The target is a bacterial YCII-related domain-containing protein.

Target sequence: MLVICYSAKAQESKETKKLQFVYTLKLIPRLLDDKNWAQSDNEAVSAHFKQLKTYLSEGKLVMAGRTLNSDESQFGIVVLEVNSEAEARTIMENDAAVKAGIMTAQLLPFYTALIRKTE

Starting minibinder, 70 residues: QKLTLSEVMTAIRWHIHETGDEAALASLNEGAKAKTIEELLDFFYDLAEKNPGSPELLEFVKRLRREVNQ

A model of the two together, with the target as the first chain:
Amino acid sequence: MLVICYSAKAQESKETKKLQFVYTLKLIPRLLDDKNWAQSDNEAVSAHFKQLKTYLSEGKLVMAGRTLNSDESQFGIVVLEVNSEAEARTIMENDAAVKAGIMTAQLLPFYTALIRKTE
Amino acid sequence: QKLTLSEVMTAIRWHIHETGDEAALASLNEGAKAKTIEELLDFFYDLAEKNPGSPELLEFVKRLRREVNQ
């Protein structure tokens, strides 16, 4: 009887916790000048945002954002909460802006130390 | 801190993509031809005012104009 109680508690404590990752995004140099955006570039970024909204609804996206500057130091971030590094890497590699070749990306493990609650 | 033309255009571009404003998406490249911040804001203000699907863009452009004029 005691074994059954311990097994139930052990099973609850063994539940897998979700992991966080960030992937950084950088626009390729051609797109640092607003006049160089083709319609296909705009469409790739639109598809990228549709993907992020889907991940948000699935509980996989913690936040996404980007810097507003237009020099080489610009970057964006996508912070994910998923079950594995492999899942995070698949999301990054399937990102429409990455697949279109207009952004480069790098995946890193991440820890969200502080975040403001939304109302 | 003073926003540049490029920074204002960048803010507008990413706002339009984030909100999914289809009419504004179609006009991004024309808006990017603006040579001054005033021309840029006027372009997107006019577009948003005439498009009933663009209330978020209209308010965003109004906010940018206030920020630029500080």

All structures and binding effects described here are predicted by computation, and none has been measured in the laboratory.

Round 1 applies Arg13Gln + His17Asn to helix 1 of the binder. Arg13 forms a salt bridge with target Asp34, hydrogen-bonds to its backbone and to Asn42, and lies against Trp37. Binder His17 contacts target Asn42, Val45 and Phe49 and hydrogen-bonds to Ser46. Predicted binding is greatly reduced, and the starting sequence remains the working design. The variant cannot be placed reliably on the target. The smaller, neutral amides probably cannot sustain this network, although their effects are not separable here.

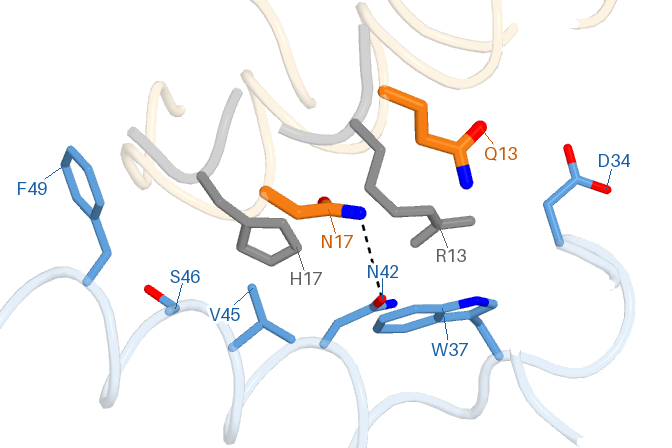
Arg13Gln + His17Asn near target Asp34, Trp37, Asn42 and Phe49, with old side chains in gray, new ones in orange and target residues in blue. Throughout, dashed lines are the polar contacts of just the one model drawn; only those that persist from model to model count as bonds in the text.

Round 2 makes Arg13Leu alone, replacing the side chain that links target Asp34, Trp37 and Asn42. The result is a large reduction in predicted binding, with no dependable model of the complex. Leucine could in principle rest against a tryptophan, but it offers neither charge nor side-chain hydrogen bonds, which suggests that arginine's polar tip matters.

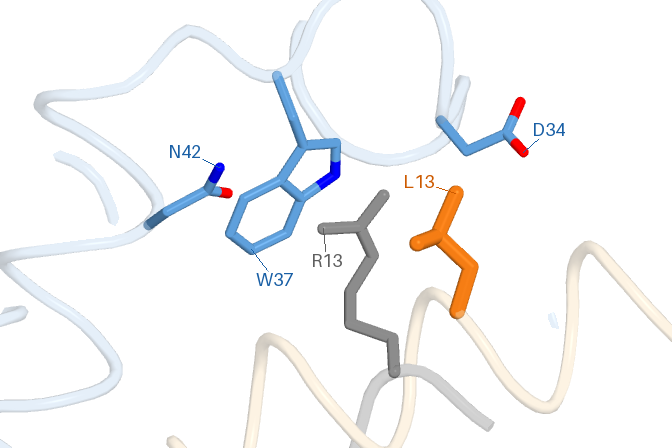
Arg13Leu beside target Asp34, Trp37 and Asn42.

Round 3 combines Trp14Tyr + Ala32Asn. On helix 1, binder Trp14 sits among target Leu27, Trp37, Val45, Phe49, Arg66 and Met103, while Ala32 on helix 2 touches target Asp34. Predicted binding is reduced, and the new contacts are uncertain. Tyrosine may fill this mostly hydrophobic pocket less completely than the larger indole, though the substitution at position 32 could also contribute.

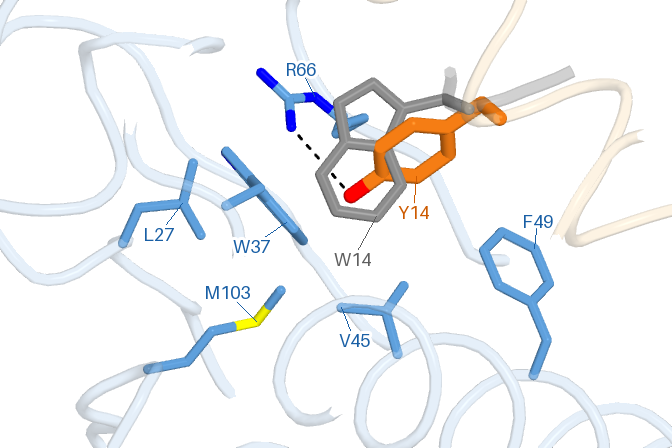
Trp14Tyr among target Leu27, Trp37, Val45, Phe49, Arg66 and Met103.

In round 4, Arg13Asn puts a small polar residue in place of the arginine paired with target Asp34. This sharply reduces predicted binding and leaves the binder's position unresolved. Polarity alone appears insufficient, since asparagine can form hydrogen bonds but lacks arginine's reach and positive charge.

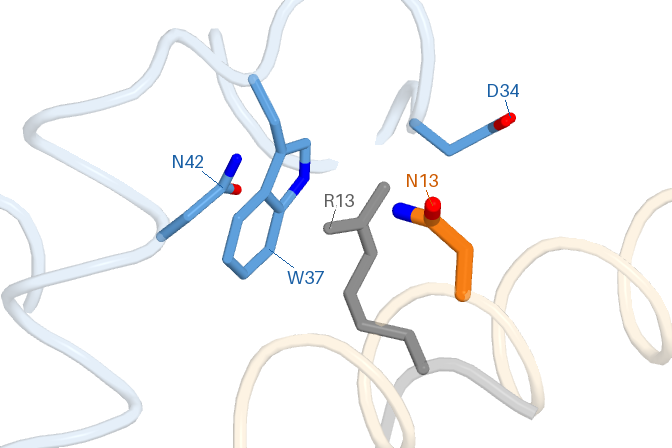
Arg13Asn with target Asp34, Trp37 and Asn42.

Round 5 introduces Glu18Asp + Leu28Asp + Asn29Ser. Binder Glu18 rests on target Phe49 and has a backbone hydrogen bond to Lys53. On helix 2, Leu28 grazes target Asn42, and Asn29 hydrogen-bonds to that residue and to the target's Trp37 backbone. Predicted binding is strongly reduced, and no reliable arrangement emerges. Shorter side chains and a new charge at the interface edge are both plausible causes.

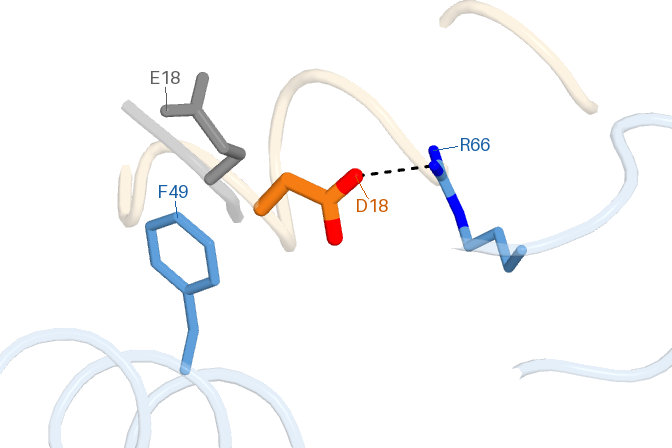
Glu18Asp next to target Phe49 and Arg66.

Round 6 tests Thr10Ile + Trp14Phe, changing the threonine that touches target Leu68 and the tryptophan in the hydrophobic pocket. The pair reduces predicted binding. Binder Ile10 meets target Ser70 instead, and Phe14 keeps target Val45, Phe49 and Arg66 but loses Leu27, Trp37 and Met103. Binder Ser6 also loses its hydrogen bond to target Ser70, and Ala11 its contact with target Leu68. An underfilled pocket is a likely explanation, although the ring change is not isolated.

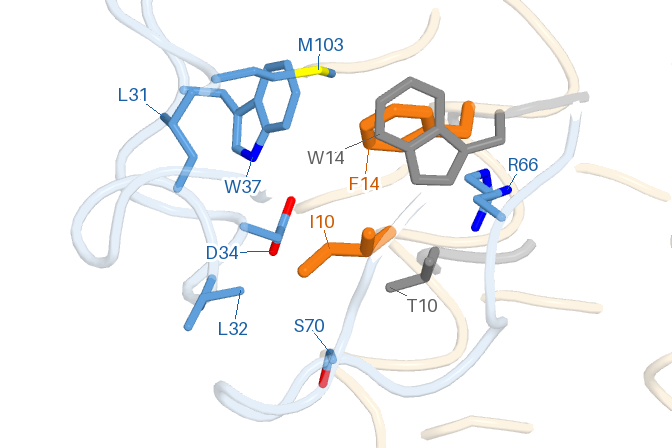
Thr10Ile + Trp14Phe with target residues including Trp37, Arg66, Ser70 and Met103.

Round 7 uses Arg13Val to replace the arginine spanning target Asp34, Trp37 and Asn42. Predicted binding is reduced by a wide margin, and the modelled placement is unreliable. Valine is short, nonpolar and a relatively poor helix former, so it probably reproduces little of what arginine supplies.

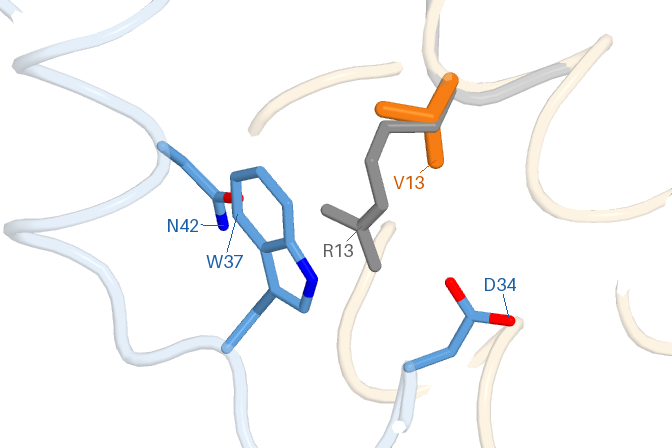
Arg13Val laid onto the earlier design's pose, near target Asp34, Trp37 and Asn42.

Round 8 brings together Ser6Gln + Glu7Leu + Leu28Ala. Binder Ser6 hydrogen-bonds to target Ser70, Glu7 brushes target Leu68 and Asn69, and Leu28 just reaches target Asn42. Predicted binding is reduced. Gln6 touches target Ser70 without the hydrogen bond, Leu7 only skims target Leu68, and Ala28 has no persistent partner. Binder Ala11 also parts from target Leu68. Small peripheral losses may add up here.

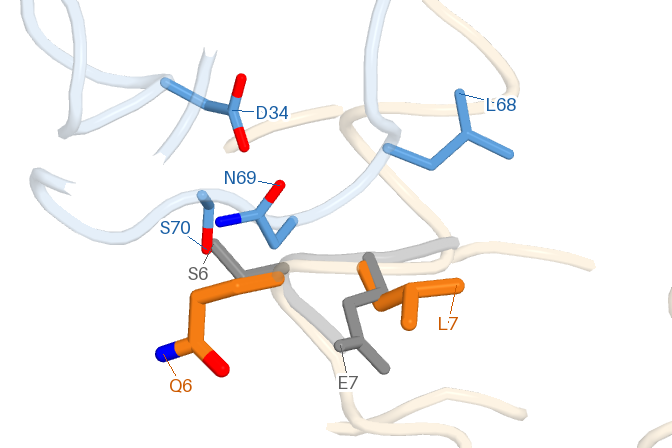
Ser6Gln + Glu7Leu near target Asp34, Leu68, Asn69 and Ser70.

Round 9 pairs Glu18Phe + Ala32Lys, where the glutamate contacts target Phe49 and Lys53 and the alanine contacts target Asp34. A reduction in predicted binding follows. The complex is too uncertain for its contacts to explain the result, and this round alone cannot assign the loss to either substitution.

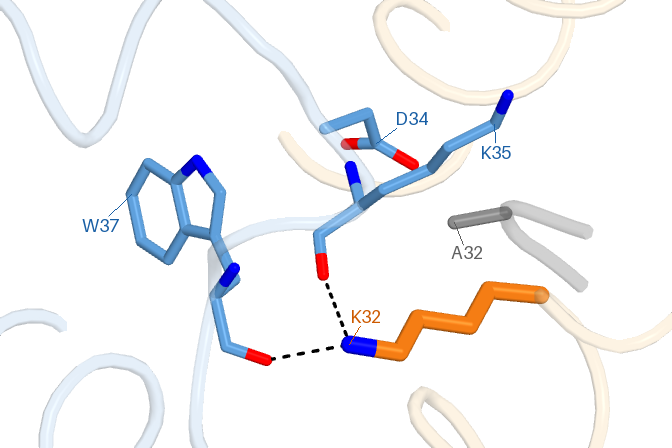
Ala32Lys beside target Asp34, Lys35 and Trp37.

Round 10 makes Asn29Val, removing the amide that hydrogen-bonds to target Asn42 and the Trp37 backbone. Predicted binding is greatly improved, and the variant becomes the working design. Val29 lies against target Ala38 and Gln39. Salt bridges appear from binder Glu18 to target Arg66 and from binder Glu22 to target Lys50, and the binder's Leu25 backbone hydrogen-bonds to target Gln39. Meanwhile, binder Ser6, Thr10 and Ala11 release target Ser70 and Leu68. Replacing the asparagine seems to let the helices settle into a more favorable position, with benefits well beyond the substituted site.

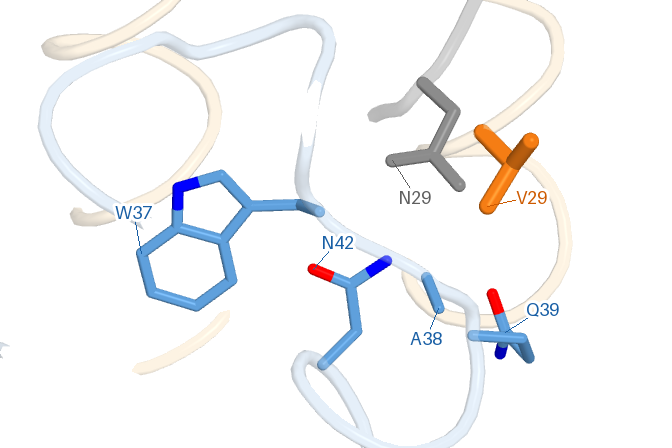
Asn29Val with target Trp37, Ala38, Gln39 and Asn42.

Round 11 tests Ser6Ile at a serine that now only grazes target Asp34. Relative to the new working design, predicted binding is reduced. Isoleucine makes marginal contact with target Asp34 and Ser70, and these contacts do not explain the loss.

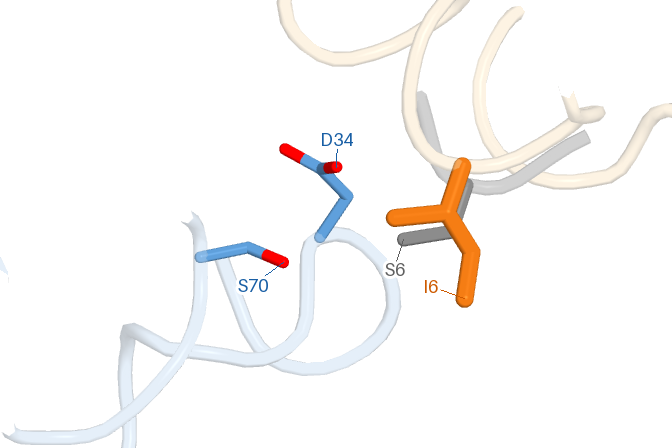
Ser6Ile near target Asp34 and Ser70.

Round 12 applies Val29Gln + Ala32Lys to helix 2. The valine rests on target Ala38 and Gln39, and the alanine scarcely reaches target Asp34 and Lys35. Predicted binding is much improved, and both substitutions enter the working design. Gln29 preserves the packing, while Lys32 hydrogen-bonds to the target backbone at Lys35 and Trp37. Binder His17 gains contact with target Trp37 and a hydrogen bond to Asn42, although binder Arg13 loses its bond to the target's Asp34 backbone. Lysine's ability to reach backbone carbonyls plausibly helps, but the gain belongs to the pair, and the same lysine accompanies a loss in round 9.

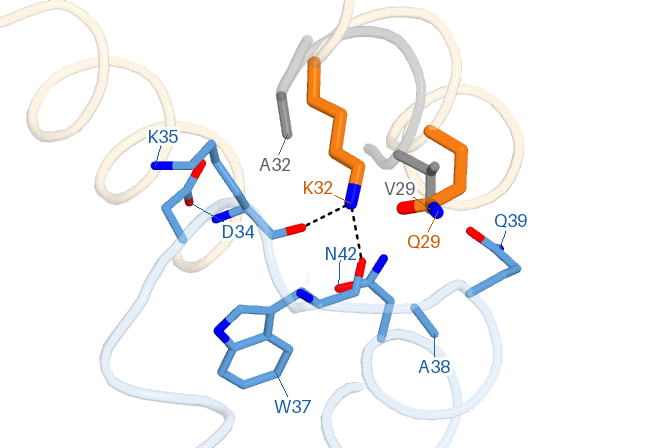
Val29Gln + Ala32Lys along target Lys35, Trp37, Ala38 and Gln39.

Round 13 introduces Leu25Phe + Leu28Arg. Both leucines touch target Asn42, and Leu25 also contacts target Ser46 and bonds through its backbone to Gln39. Predicted binding is greatly reduced. The binder shifts, with Phe25 against target Trp37, Ala38, Gln39 and Asn42. Binder Arg28 forms a salt bridge with target Asp34 and hydrogen bonds to the Asp34 and Trp37 backbones. Helix 1 gains some contacts, but Met9, Arg13 and Trp14 lose their packing against target Asp34, Trp37 and Phe49, respectively. The bulkier residues appear to make their contacts at the expense of the overall fit.

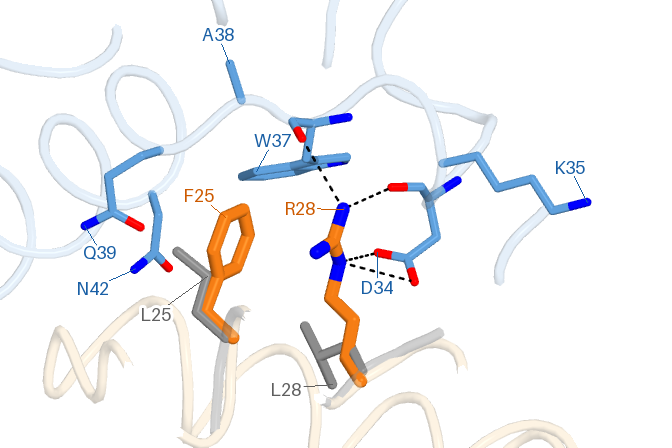
Leu25Phe + Leu28Arg near target Asp34, Trp37, Gln39 and Asn42, with the old binder laid onto the new pose.

Round 14 combines Glu18Pro + Leu25Phe + Gln29Asn. The glutamate engages target Phe49, Lys53 and Arg66, the leucine meets target Gln39, Asn42 and Ser46, and the glutamine covers target Ala38 and Gln39. Together the changes sharply reduce predicted binding, leaving no trustworthy complex. Proline removes the charge and may distort helix 1. The other substitutions are also suspect, since one recurs from round 13 and the other restores the asparagine replaced in round 10.

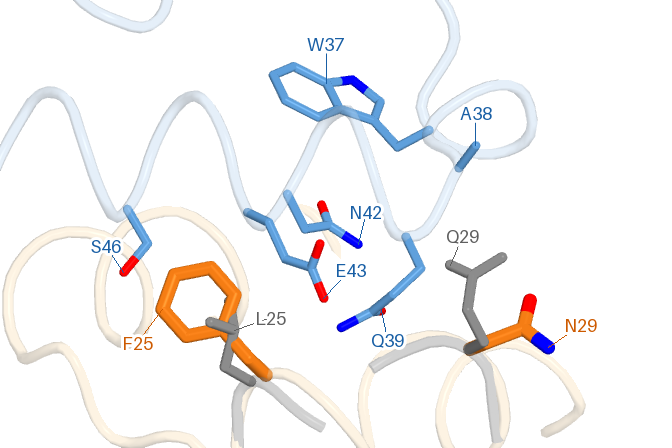
Leu25Phe + Gln29Asn laid onto the earlier design's pose, beside target Ala38, Gln39, Asn42 and Ser46.

In round 15, Glu18Phe + Lys32Tyr replaces the glutamate paired with target Arg66 and the lysine bonded to the target's Lys35 and Trp37 backbones. Predicted binding is strongly reduced, and new contacts cannot be assigned with confidence. Phenylalanine cannot form the salt bridge, and a rigid tyrosine is probably a poor stand-in for lysine's flexible, charged hydrogen-bond donor.

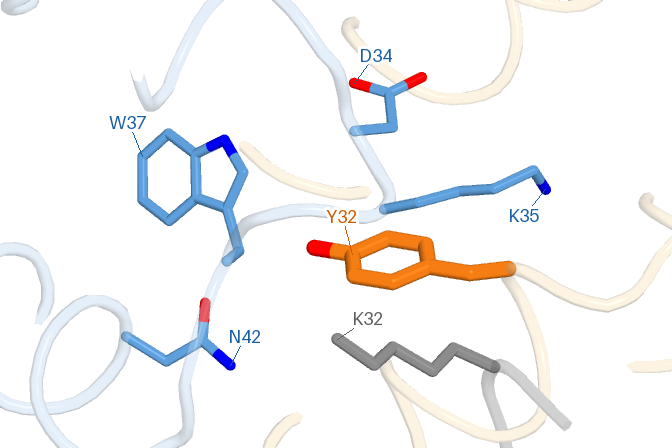
Lys32Tyr with target Asp34, Lys35, Trp37 and Asn42.

Round 16 tests Glu7Gln + His17Phe + Thr36Ser. Binder Glu7 and the loop residue Thr36 have no stable target contact, whereas His17 touches target Trp37, Val45 and Phe49 and hydrogen-bonds to Asn42. Predicted binding is improved, and all three substitutions are carried forward. Phe17 contacts the same residues plus target Ser46, and binder Arg13 now supplies a hydrogen bond to target Asn42. Gln7 and Ser36 of the binder remain without steady partners. A nonpolar ring suiting this largely hydrophobic patch is the likeliest reason, though it is not tested alone.

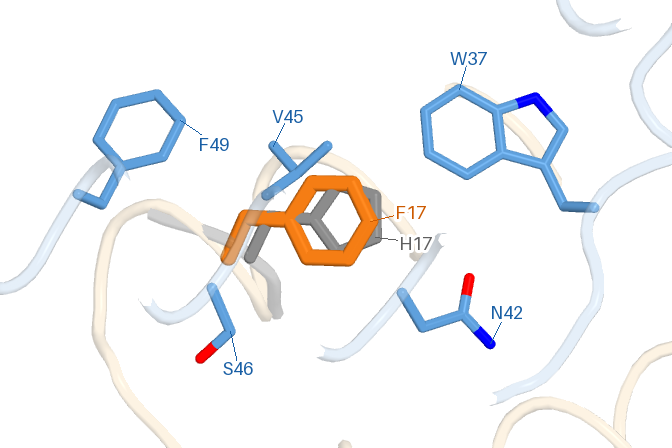
His17Phe among target Trp37, Asn42, Val45, Ser46 and Phe49.

Round 17 makes Arg13Ile in this working design, where the arginine engages target Asp34, Trp37 and Asn42. The reduction in predicted binding is large. Ile13 finds no lasting contact, binder Met9 leaves target Asp34, and binder Lys32 loses its bond to target Lys35. A new backbone hydrogen bond from binder Thr19 to target Lys53 evidently does not compensate. Arginine therefore seems to support neighboring contacts as well as its own.

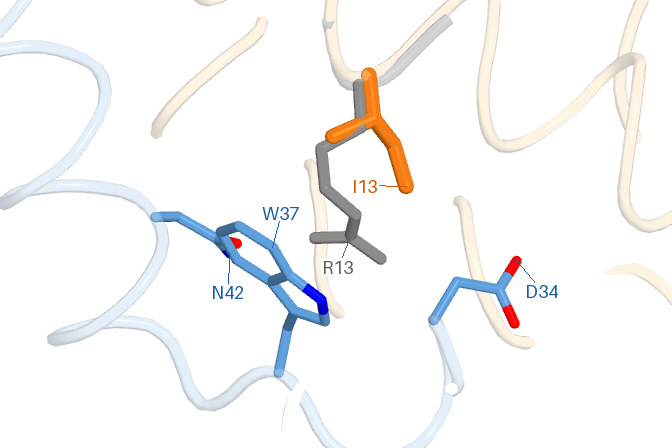
Arg13Ile near target Asp34, Trp37 and Asn42.

Round 18 applies Glu18Gly + Gly20Leu + Glu22Arg around the loop between helices 1 and 2. The glutamates form salt bridges with target Arg66 and Lys50, respectively, and the glycine brushes target Lys53. Predicted binding is reduced. Gly18 hardly reaches target Phe49, Leu20 lies against target Phe49, Lys50 and Lys53, and Arg22 pairs with target Glu43 and hydrogen-bonds to Ser46, which binder Phe17 no longer contacts. Losing the original salt bridges, perhaps with some loosening of the helix by glycine, probably outweighs the new interactions.

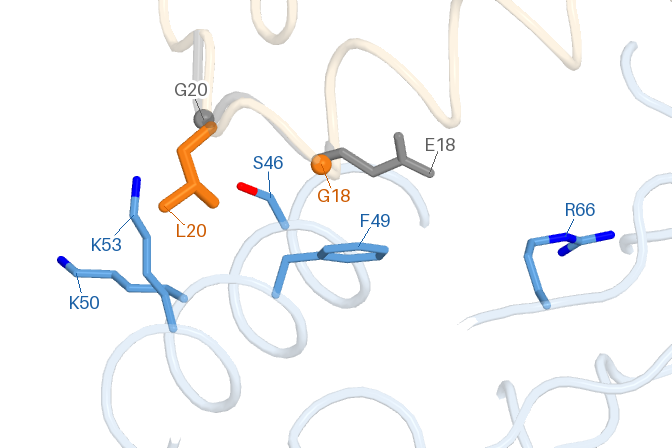
Glu18Gly + Gly20Leu with target Ser46, Phe49, Lys50, Lys53 and Arg66.

Round 19 tests Arg13Phe, exchanging the partner of target Asp34, Trp37 and Asn42 for an aromatic ring. This reduces predicted binding, and the working design is retained. Phe13 only grazes target Asn42. Binder Thr19 gains a backbone bond to target Lys53, but binder Met9 and Phe17 lose target Asp34 and Ser46, respectively. The penalty is smaller than with isoleucine, yet bulk apparently cannot replace charge and hydrogen bonding.

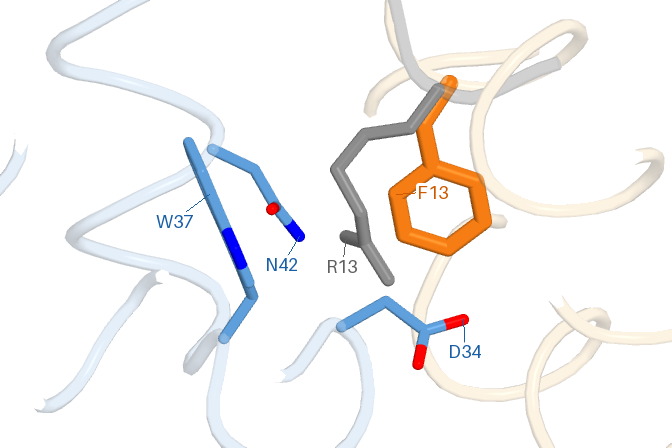
Arg13Phe beside target Asp34, Trp37 and Asn42.

The best design overall is that of round 16, which carries Glu7Gln + His17Phe + Asn29Gln + Ala32Lys + Thr36Ser relative to the start. Its predicted binding is greatly improved over the starting design, and its interface is modelled with confidence.

Final sequence: QKLTLSQVMTAIRWHIFETGDEAALASLQEGKKAKSIEELLDFFYDLAEKNPGSPELLEFVKRLRREVNQ

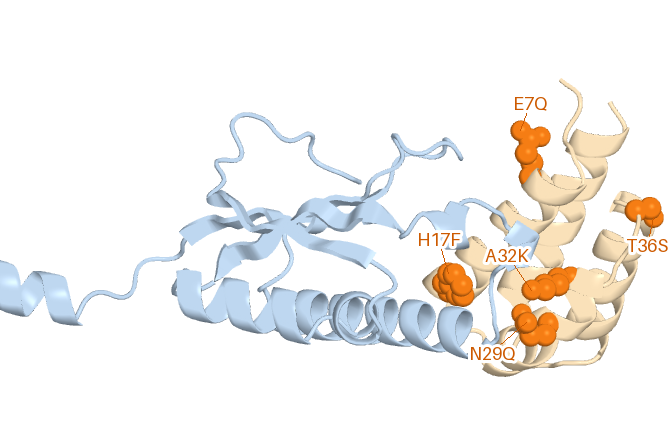
The final complex, with the target in pale blue, the binder in pale orange and side chains that differ from the start as orange spheres.

The predictions favor a binder with an aromatic center flanked by charged side chains. On helix 1, the clearest preference is for arginine at position 13, whose length and charge connect target Asp34, Trp37 and Asn42. Every replacement tried there reduces predicted binding. Beside it, binder Trp14 and Phe17 cover target Trp37, Val45 and Phe49, while binder Glu18 and Glu22 complement target Arg66 and Lys50. Support for these aromatic and acidic positions comes from combined substitutions and is less direct.

On helix 2, the predictions favor leucines at 25 and 28 against target Asn42, and a lysine at 32 that reaches the target backbone at Lys35 and Trp37. Position 29 does best with a side chain that rests on target Ala38 and Gln39, either valine or, together with binder Lys32, glutamine, which in the final model also hydrogen-bonds to target Asn42 and the Trp37 backbone. The predictions disfavor designs that replace binder Arg13, shrink the ring at 14, give up the glutamates at 18 and 22, or enlarge positions 25 and 28 together, even when such changes create new contacts.